Minibinder design against a Listeria SMI1/KNR4 family protein

The target is an SMI1/KNR4 family protein from Listeria, possibly a single domain of it.

Target sequence: MSSYIWKQILHEVEKSLDDTQSCINPPASNSQIYLLEQTLNCSLPGTFKEYLLTFNGQRLVNTYPYTPFLGVHYFLSSKDIIEIWTTMNTLFNREEPLEWIEENKIKSVIWSDKWIPFTDFESQQRLILDLNPGKNGISGQIFLYHSGMDYQEIVADSFEEFSLNILKRLQEKDYATTDHIIRFNDDYI

Starting minibinder sequence: MTKEELIEARKEFFKQFYKVFPGATIDDNDIVAKRFMEFKKYQKENGVSSSSEEIRKFLKKFK

Folding the sequences together gives this model.
């Protein structure tokens, strides 16, 4: 299902933007997925693995800044997921509690090694696949991580729901195109 | 602190960080965010505001 959804997403993006193919990586290989799961020390949801096997994030170009093609968020390759995840593990004490915050759907910690970033916006915001939610959350839920903040925002209950929401908005033309990116009106992506 | 106040304090902290450390780029934003969380703890412990002056004073300890 995720493979079909993301093929449709990429097809809709290609209809709206020139040069989309020059901005994306080849699909991830099974060996890249294996390396990702081994490095993260976790088993990823099947829907997320299917997504990477269809769309392995955006191609990094030599010039800075980012080259986002779907909202302000840069979709990370399996390699870039590892790099950012490792950086965050290095910078922050994993599972360090935020004592002044009550836990709800998202754990009240500074960082968790079970928070899997799959997008980036200027190292300030990342969409997270959450594999260790708070007491009222759902494993595999998607949240928007705000760097340096003591709150985070639930976006979807699963990667499939997140993906279906993107596809629906593309099919309904609920967006504008600006500077070779598709920009949705509510700023998640 | 309200969500809105926290957003504005973060914006001011990032602004002052780049003034104090002019070689920093957006690739450093994870480090800047770490410093902001440290500043919030410092504020709570010492009763200081999020003014530009207090932020610069805090940041100069790291030069």
């Amino acid at each position: 299902m995720s493979s079909y959804i993301w093929k449709q997403i990429l097809h809709e993006v290609e209809k709206s933007l020139d040069d989309t193919q020059s901005c994306i990586n080849p699909p991830a290989s099974n060996s890249q997925i294996y390396l990702l799961e081994q490095t993260l020390n976790c088993s990823l949801p099947g829907t997320f693995k299917e997504y990477l096997l269809t769309f392995n994030g955006q191609r990094l170009v030599n010039t800075y800044p980012y080259t986002p093609f779907l909202g302000v968020h840069y979709f990370l390759s399996s390699k870039d997921i590892i790099e950012i995840w490792t950086t965050m593990n290095t910078l922050f004490n994993r599972e360090e509690p935020l004592e002044w915050i009550e836990e709800n759907k998202i754990k009240s910690v500074i960082w968790s090694d079970k928070w899997i970033p799959f997008t980036d916006f200027e190292s300030q915001q990342r969409l997270i696949l959450d594999l260790n939610p708070g007491k009222n959350g759902i494993s595999g839920q998607i949240f928007l991580y705000h760097s340096g903040m003591d709150y985070q925002e639930i976006v979807a209950d699963s990667f499939e729901e997140f993906s279906l929401n993107i596809l629906k908005r593309l099919q309904e033309k609920d967006y504008a195109t600006t500077d070779h990116i598709i920009r949705f009106n509510d700023d998640y992506i | 602190m309200t969500k809105e106040e926290l957003i504005e304090a973060r914006k001011e902290f990032f602004k002052q960080f780049y003034k104090v450390f002019p070689g920093a780029t957006i690739d450093d934003n994870d480090i800047v965010a770490k410093r902001f969380m440290e500043f919030k703890k410092y504020q709570k412990e010492n009763g200081v505001s999020s003014s530009s002056e207090e932020i610069r004073k805090f940041l100069k300890k790291f030069k």

Every structure here is computed, and every statement about binding rests on a prediction, with nothing measured.

The first variant has glutamine in place of the binder's Arg56, a third-helix residue with no steady contact with the target. Predicted affinity is essentially unchanged. Gln56 also stays clear of the target, which probably explains the indifference, and the starting sequence remains the working design.

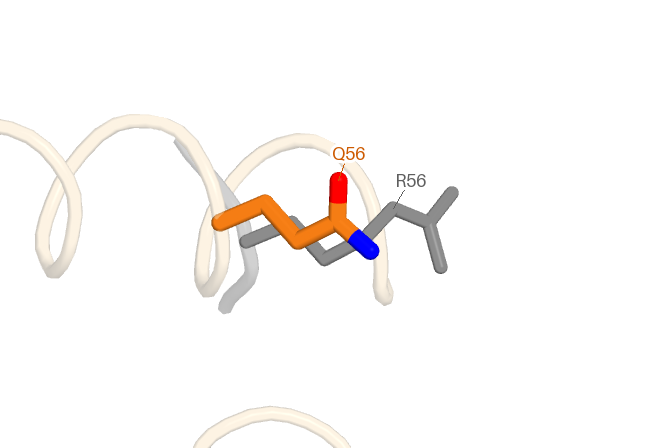
Glutamine in place of Arg56, with the old side chain gray and the new one orange; target residues would be blue, but none is near enough to draw. Each close-up shows one of several predicted models, with close polar atoms joined by dashes; a bond that most other predictions lack is treated as absent in the text.

In the second helix, tyrosine goes in place of Asp30, which lies against the target's Met88 and Leu91 and forms a salt bridge with its Arg126. This variant is expected to be a much weaker binder and is dropped. The model cannot place it on the target with confidence, so its contacts are unknown. A large ring may simply not fit where the short aspartate sits.

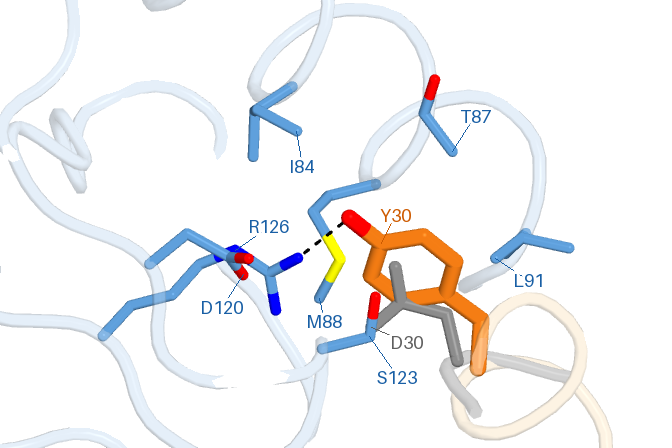
Tyrosine in place of Asp30, with target residues including Met88, Leu91 and Arg126.

Glutamate in place of Asp27 lengthens a second-helix side chain that has no lasting hold on the target. Predicted binding barely moves. Glu27 keeps the charge and finds no steady partner either, and the working design keeps aspartate.

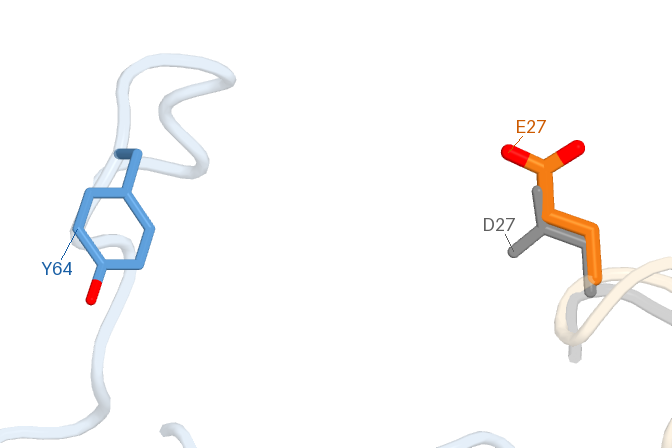
Glutamate in place of Asp27, with the target's Tyr64.

Leu6, in the binder's first helix, rests on the target's Met149 and Tyr151. With methionine in its place, predicted affinity is about the same. Met6 keeps Met149 and exchanges Tyr151 for Asp150, apparently an even trade, and is not carried forward.

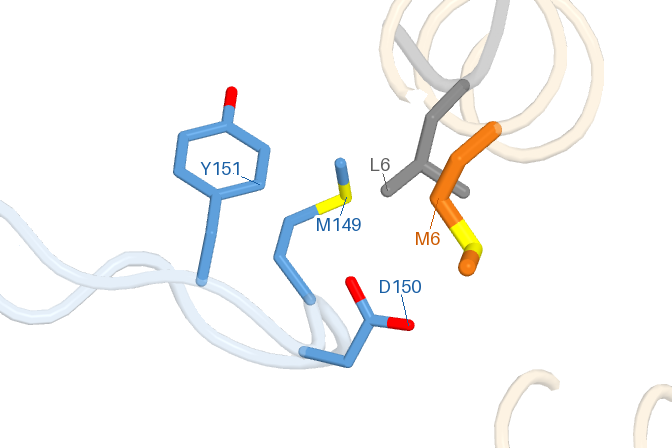
Methionine in place of Leu6, with the target's Met149, Asp150 and Tyr151.

Arginine in place of Leu6 brings a positive charge to the same spot beside Met149 and Tyr151. The variant is expected to bind about as well as the working design, so leucine stays. Arg6 leans on the target's Asp150 and forms a salt bridge with it, while the binder's Ile7 picks up Tyr151. These gains may be offset by the loss of leucine's packing and of a hydrogen bond from the binder's Lys40 to the backbone of target Gly148.

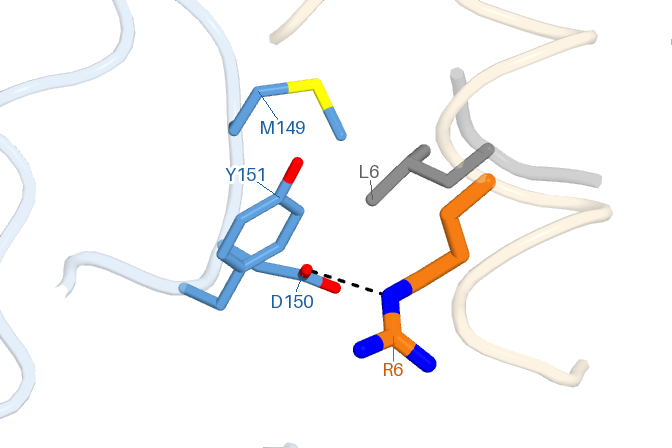
Arginine in place of Leu6, with the target's Met149, Asp150 and Tyr151.

Alanine in place of Leu6 removes most of the side chain that meets Met149 and Tyr151. This has no appreciable effect on predicted binding, and the working design is unchanged. Ala6 only grazes Met149, which suggests that leucine's hydrophobic contact contributes little.

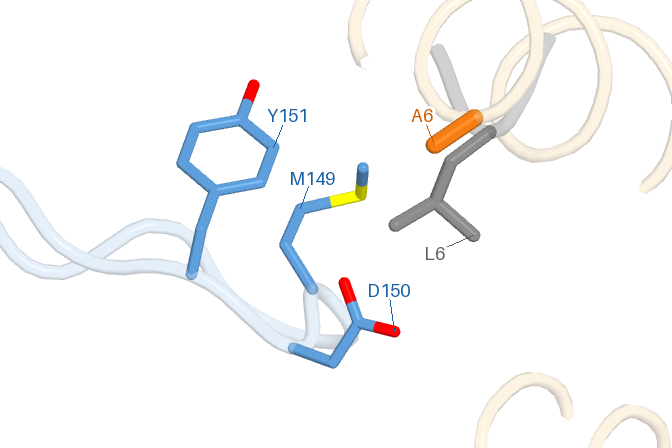
Alanine in place of Leu6, with the target's Met149, Asp150 and Tyr151.

Glutamine in place of Leu6 offers a neutral amide where the leucine touches Met149 and Tyr151. The substitution is predicted to strengthen binding greatly, and this variant becomes the working design. Gln6 hydrogen-bonds to both the backbone and the side chain of the target's Asp150. Elsewhere, the binder's Arg10 loses its hydrogen bond to target Gln124, and its Asn29 comes away from Ser123 and Gln124. Since neither hydrophobic packing nor a salt bridge gives such a gain here, the likely cause is an amide with the right reach to engage both parts of Asp150.

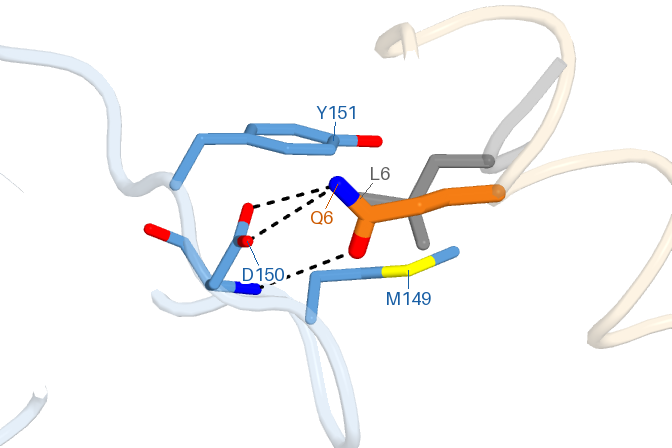
Glutamine in place of Leu6, with the target's Met149, Asp150 and Tyr151.

The next variant has leucine in place of Lys40, a second-helix residue that hydrogen-bonds to the backbone of the target's Gly148. Predicted affinity is lower, so lysine is retained. Leu40 cannot donate that bond and hardly reaches Gly148. New contacts appear, from the binder's Gln6 to target Tyr151 and from its Lys41 to target Glu96 and Trp100, but evidently do not compensate. A long polar side chain seems better suited to this stretch of loop backbone.

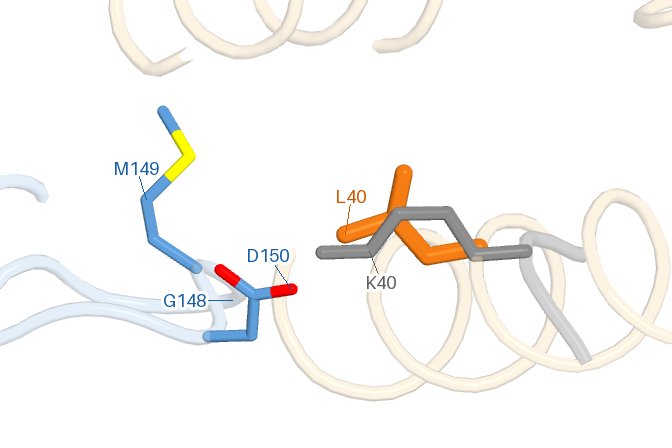
Leucine in place of Lys40, with the target's Gly148, Met149 and Asp150.

Valine in place of Ile31 shortens a second-helix side chain that touches the target's Leu91. Predicted binding is much as before, and the substitution is not kept. Val31 just brushes Leu91, so this contact is probably peripheral.

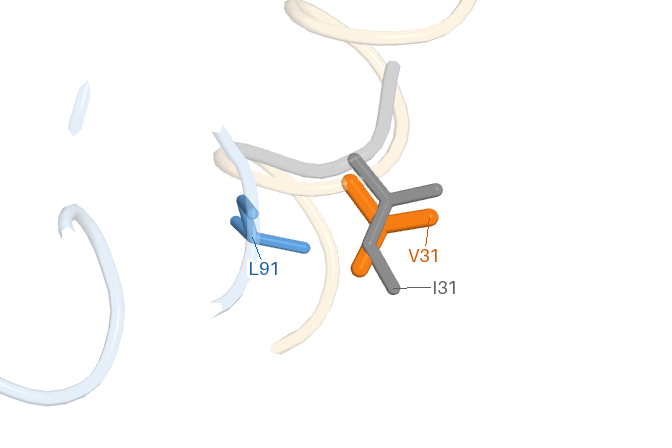
Valine in place of Ile31, with the target's Leu91.

One helical turn along, tryptophan goes in place of Lys34, which lies across the target's Leu91 and Phe92 and hydrogen-bonds to the Leu91 backbone. Predicted affinity is far lower, and the working design keeps lysine. Trp34 preserves the hydrogen bond and the Phe92 contact but no longer packs against Leu91. The rigid ring may fit less well than a flexible chain, though the contacts alone do not account for so large a drop.

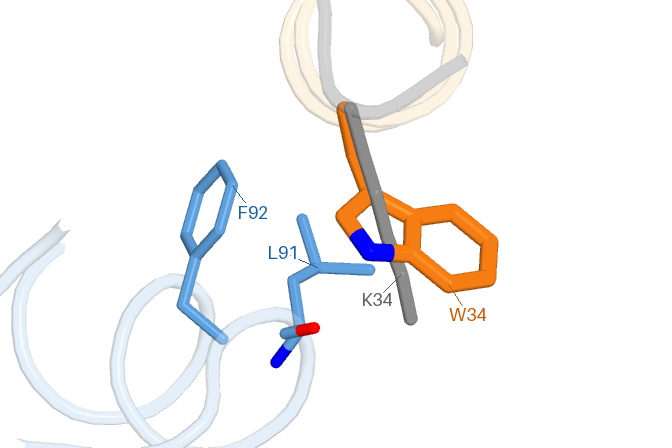
Tryptophan in place of Lys34, with the target's Leu91 and Phe92.

Ala33, also in the second helix, sits against the target's Ser147. With asparagine in its place, the variant is expected to be a stronger binder, and it takes over as the working design. Asn33 keeps Ser147, reaches Gly148 and hydrogen-bonds to target Gln124. The binder's Arg10 also regains its hydrogen bond to Gln124, and both Arg10 and Phe14 pack against that residue. A small amide appears to complete a polar network that ties the first and second helices to Gln124.

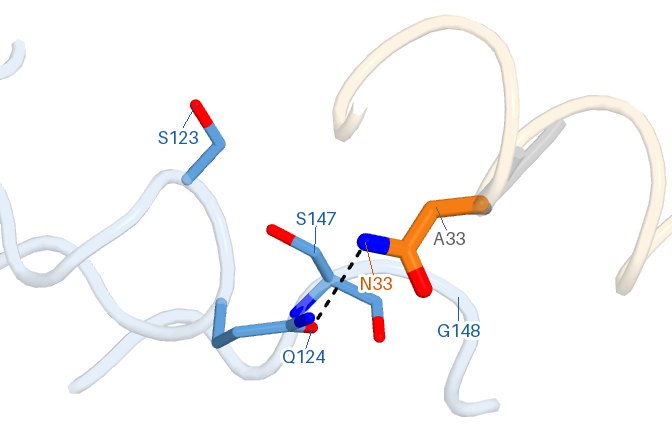
Asparagine in place of Ala33, with the target's Ser123, Gln124, Ser147 and Gly148.

Asparagine in place of Glu54 removes a charge from the third helix, at a position without steady target contact. Predicted affinity stays level, and glutamate remains. Asn54 likewise makes no lasting contact, consistent with this helix lying outside the interface.

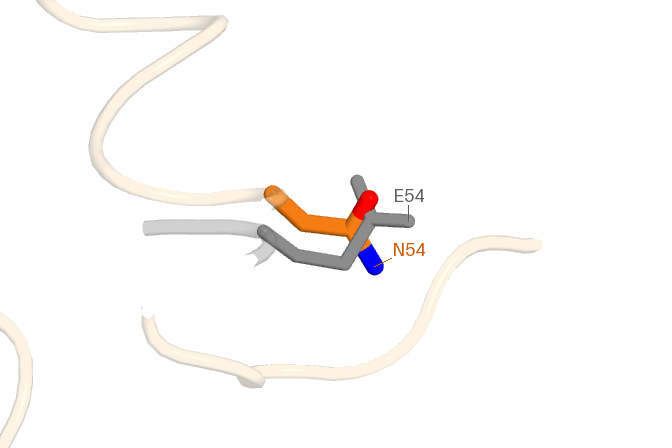
Asparagine in place of Glu54, with no target residue near enough to draw.

Isoleucine in place of Lys34 puts a branched hydrocarbon where lysine covers the target's Leu91 and Phe92 and bonds to the Leu91 backbone. This is predicted to weaken binding and is set aside. Ile34 touches both residues but cannot make the hydrogen bond. The binder's Met37 also shifts from target Phe92 toward Leu98 and Met149, its Phe14 leaves Gln124, and its Gln6 gains Tyr151. Isoleucine loses the bond and tryptophan loses the Leu91 packing, so lysine may be favored because it supplies both.

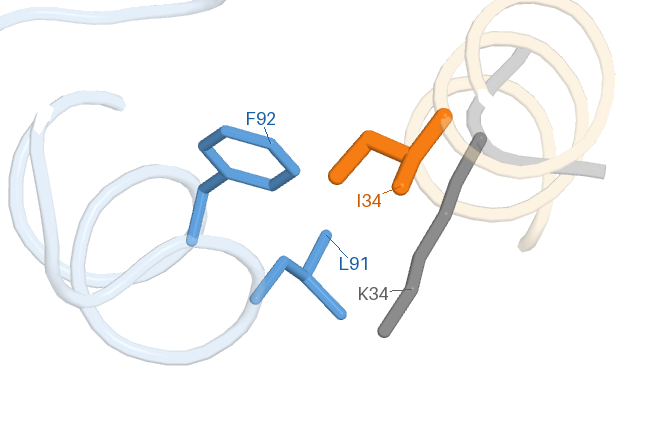
Isoleucine in place of Lys34, with the target's Leu91 and Phe92.

Leucine goes in place of Phe36, a second-helix residue resting on the target's Gly148. Predicted affinity is higher, and this variant becomes the working design. Leu36 still rests on Gly148, while the binder's Ile7 and Met37 gain target Met149 and its Gln6 gains Tyr151. Met37 lets go of Phe92, and Lys40 loses its bond to the Gly148 backbone, so that bond is not indispensable. The smaller side chain plausibly lets the helices settle more snugly around the loop carrying Met149.

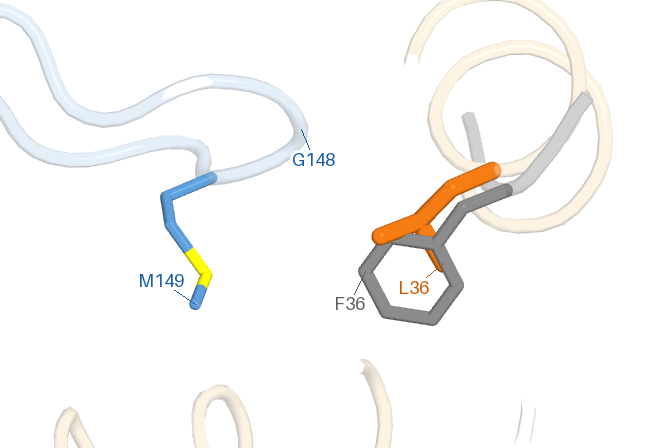
Leucine in place of Phe36, with the target's Gly148 and Met149.

Asparagine in place of Asp30 neutralizes a residue that now touches the target's Leu91 and forms a salt bridge with Arg126. The prediction shows no real change in binding, and aspartate stays. Asn30 keeps Leu91 and holds Arg126 through a hydrogen bond, while target Met149 gains the binder's Lys40 and loses its Ile7. Taken with the tyrosine variant, this suggests that a small polar group matters more here than the charge.

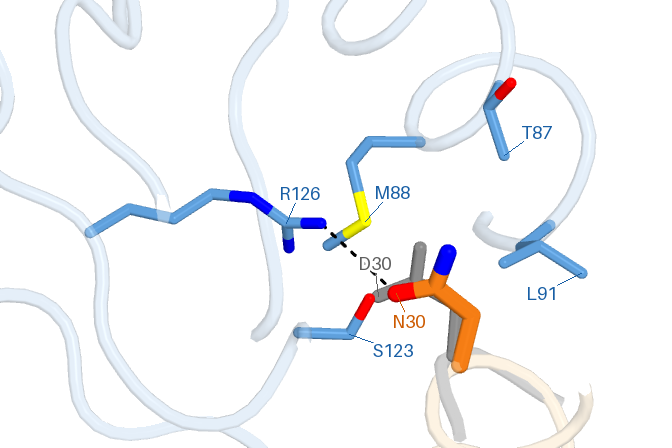
Asparagine in place of Asp30, with target residues including Leu91 and Arg126.

Methionine in place of Asn33 replaces the amide that bonds to the target's Gln124 and touches Ser147 and Gly148. The variant is expected to be a far weaker binder and is not adopted. Met33 lies against Gln124 and Ser147 but gives up the hydrogen bond and the Gly148 contact, and the binder's Asp30 picks up target Thr87 and Ser123. Alanine lacks that hydrogen bond too, so the extra length of methionine may add to the penalty by crowding a tight polar site.

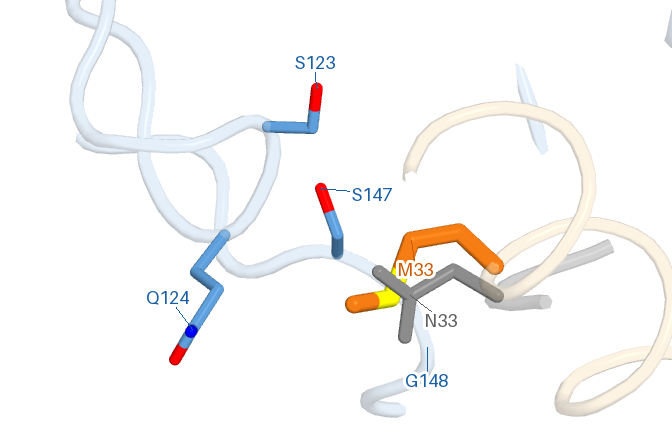
Methionine in place of Asn33, with the target's Ser123, Gln124, Ser147 and Gly148.

The best design overall carries glutamine in place of Leu6, asparagine in place of Ala33 and leucine in place of Phe36. It is expected to be a much stronger binder than the starting design, and its interface is modelled with confidence.

Final sequence: MTKEEQIEARKEFFKQFYKVFPGATIDDNDIVNKRLMEFKKYQKENGVSSSSEEIRKFLKKFK

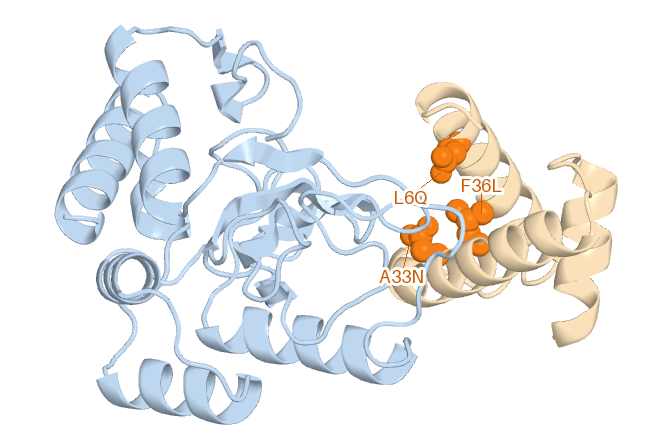
The final complex, with the target pale blue, the binder pale orange and the side chains that differ from the start as orange spheres.

The predictions favor a binder whose first two helices close around the target's loop from Ser147 to Tyr151 and the nearby Gln124. They favor neutral amides of the right length: glutamine at binder position 6 for Asp150, and asparagine at 33 for Gln124, alongside Arg10. Position 36 does better with leucine than phenylalanine against Gly148. Toward the target's Leu91, position 30 suits a short polar residue that can engage Arg126, either aspartate or asparagine, and position 34 suits lysine, which both packs and bonds to the backbone.

The modelled interface also draws on binder residues that these variants leave untested. Lys3 pairs with target Glu153, Ile26 and Asn29 meet Glu122, Met37 lies among Leu98, Ile110 and Met149, and Lys41 and Lys44 reach Trp100, with Lys41 also pairing with Glu96.

The predictions argue against large aromatic rings at binder positions 30 and 34, methionine at 33, and branched hydrophobic replacements for the lysines at 34 and 40. The substitutions tried at 27, 31, 54 and 56, at the edge of the interface or outside it, make little difference to predicted binding.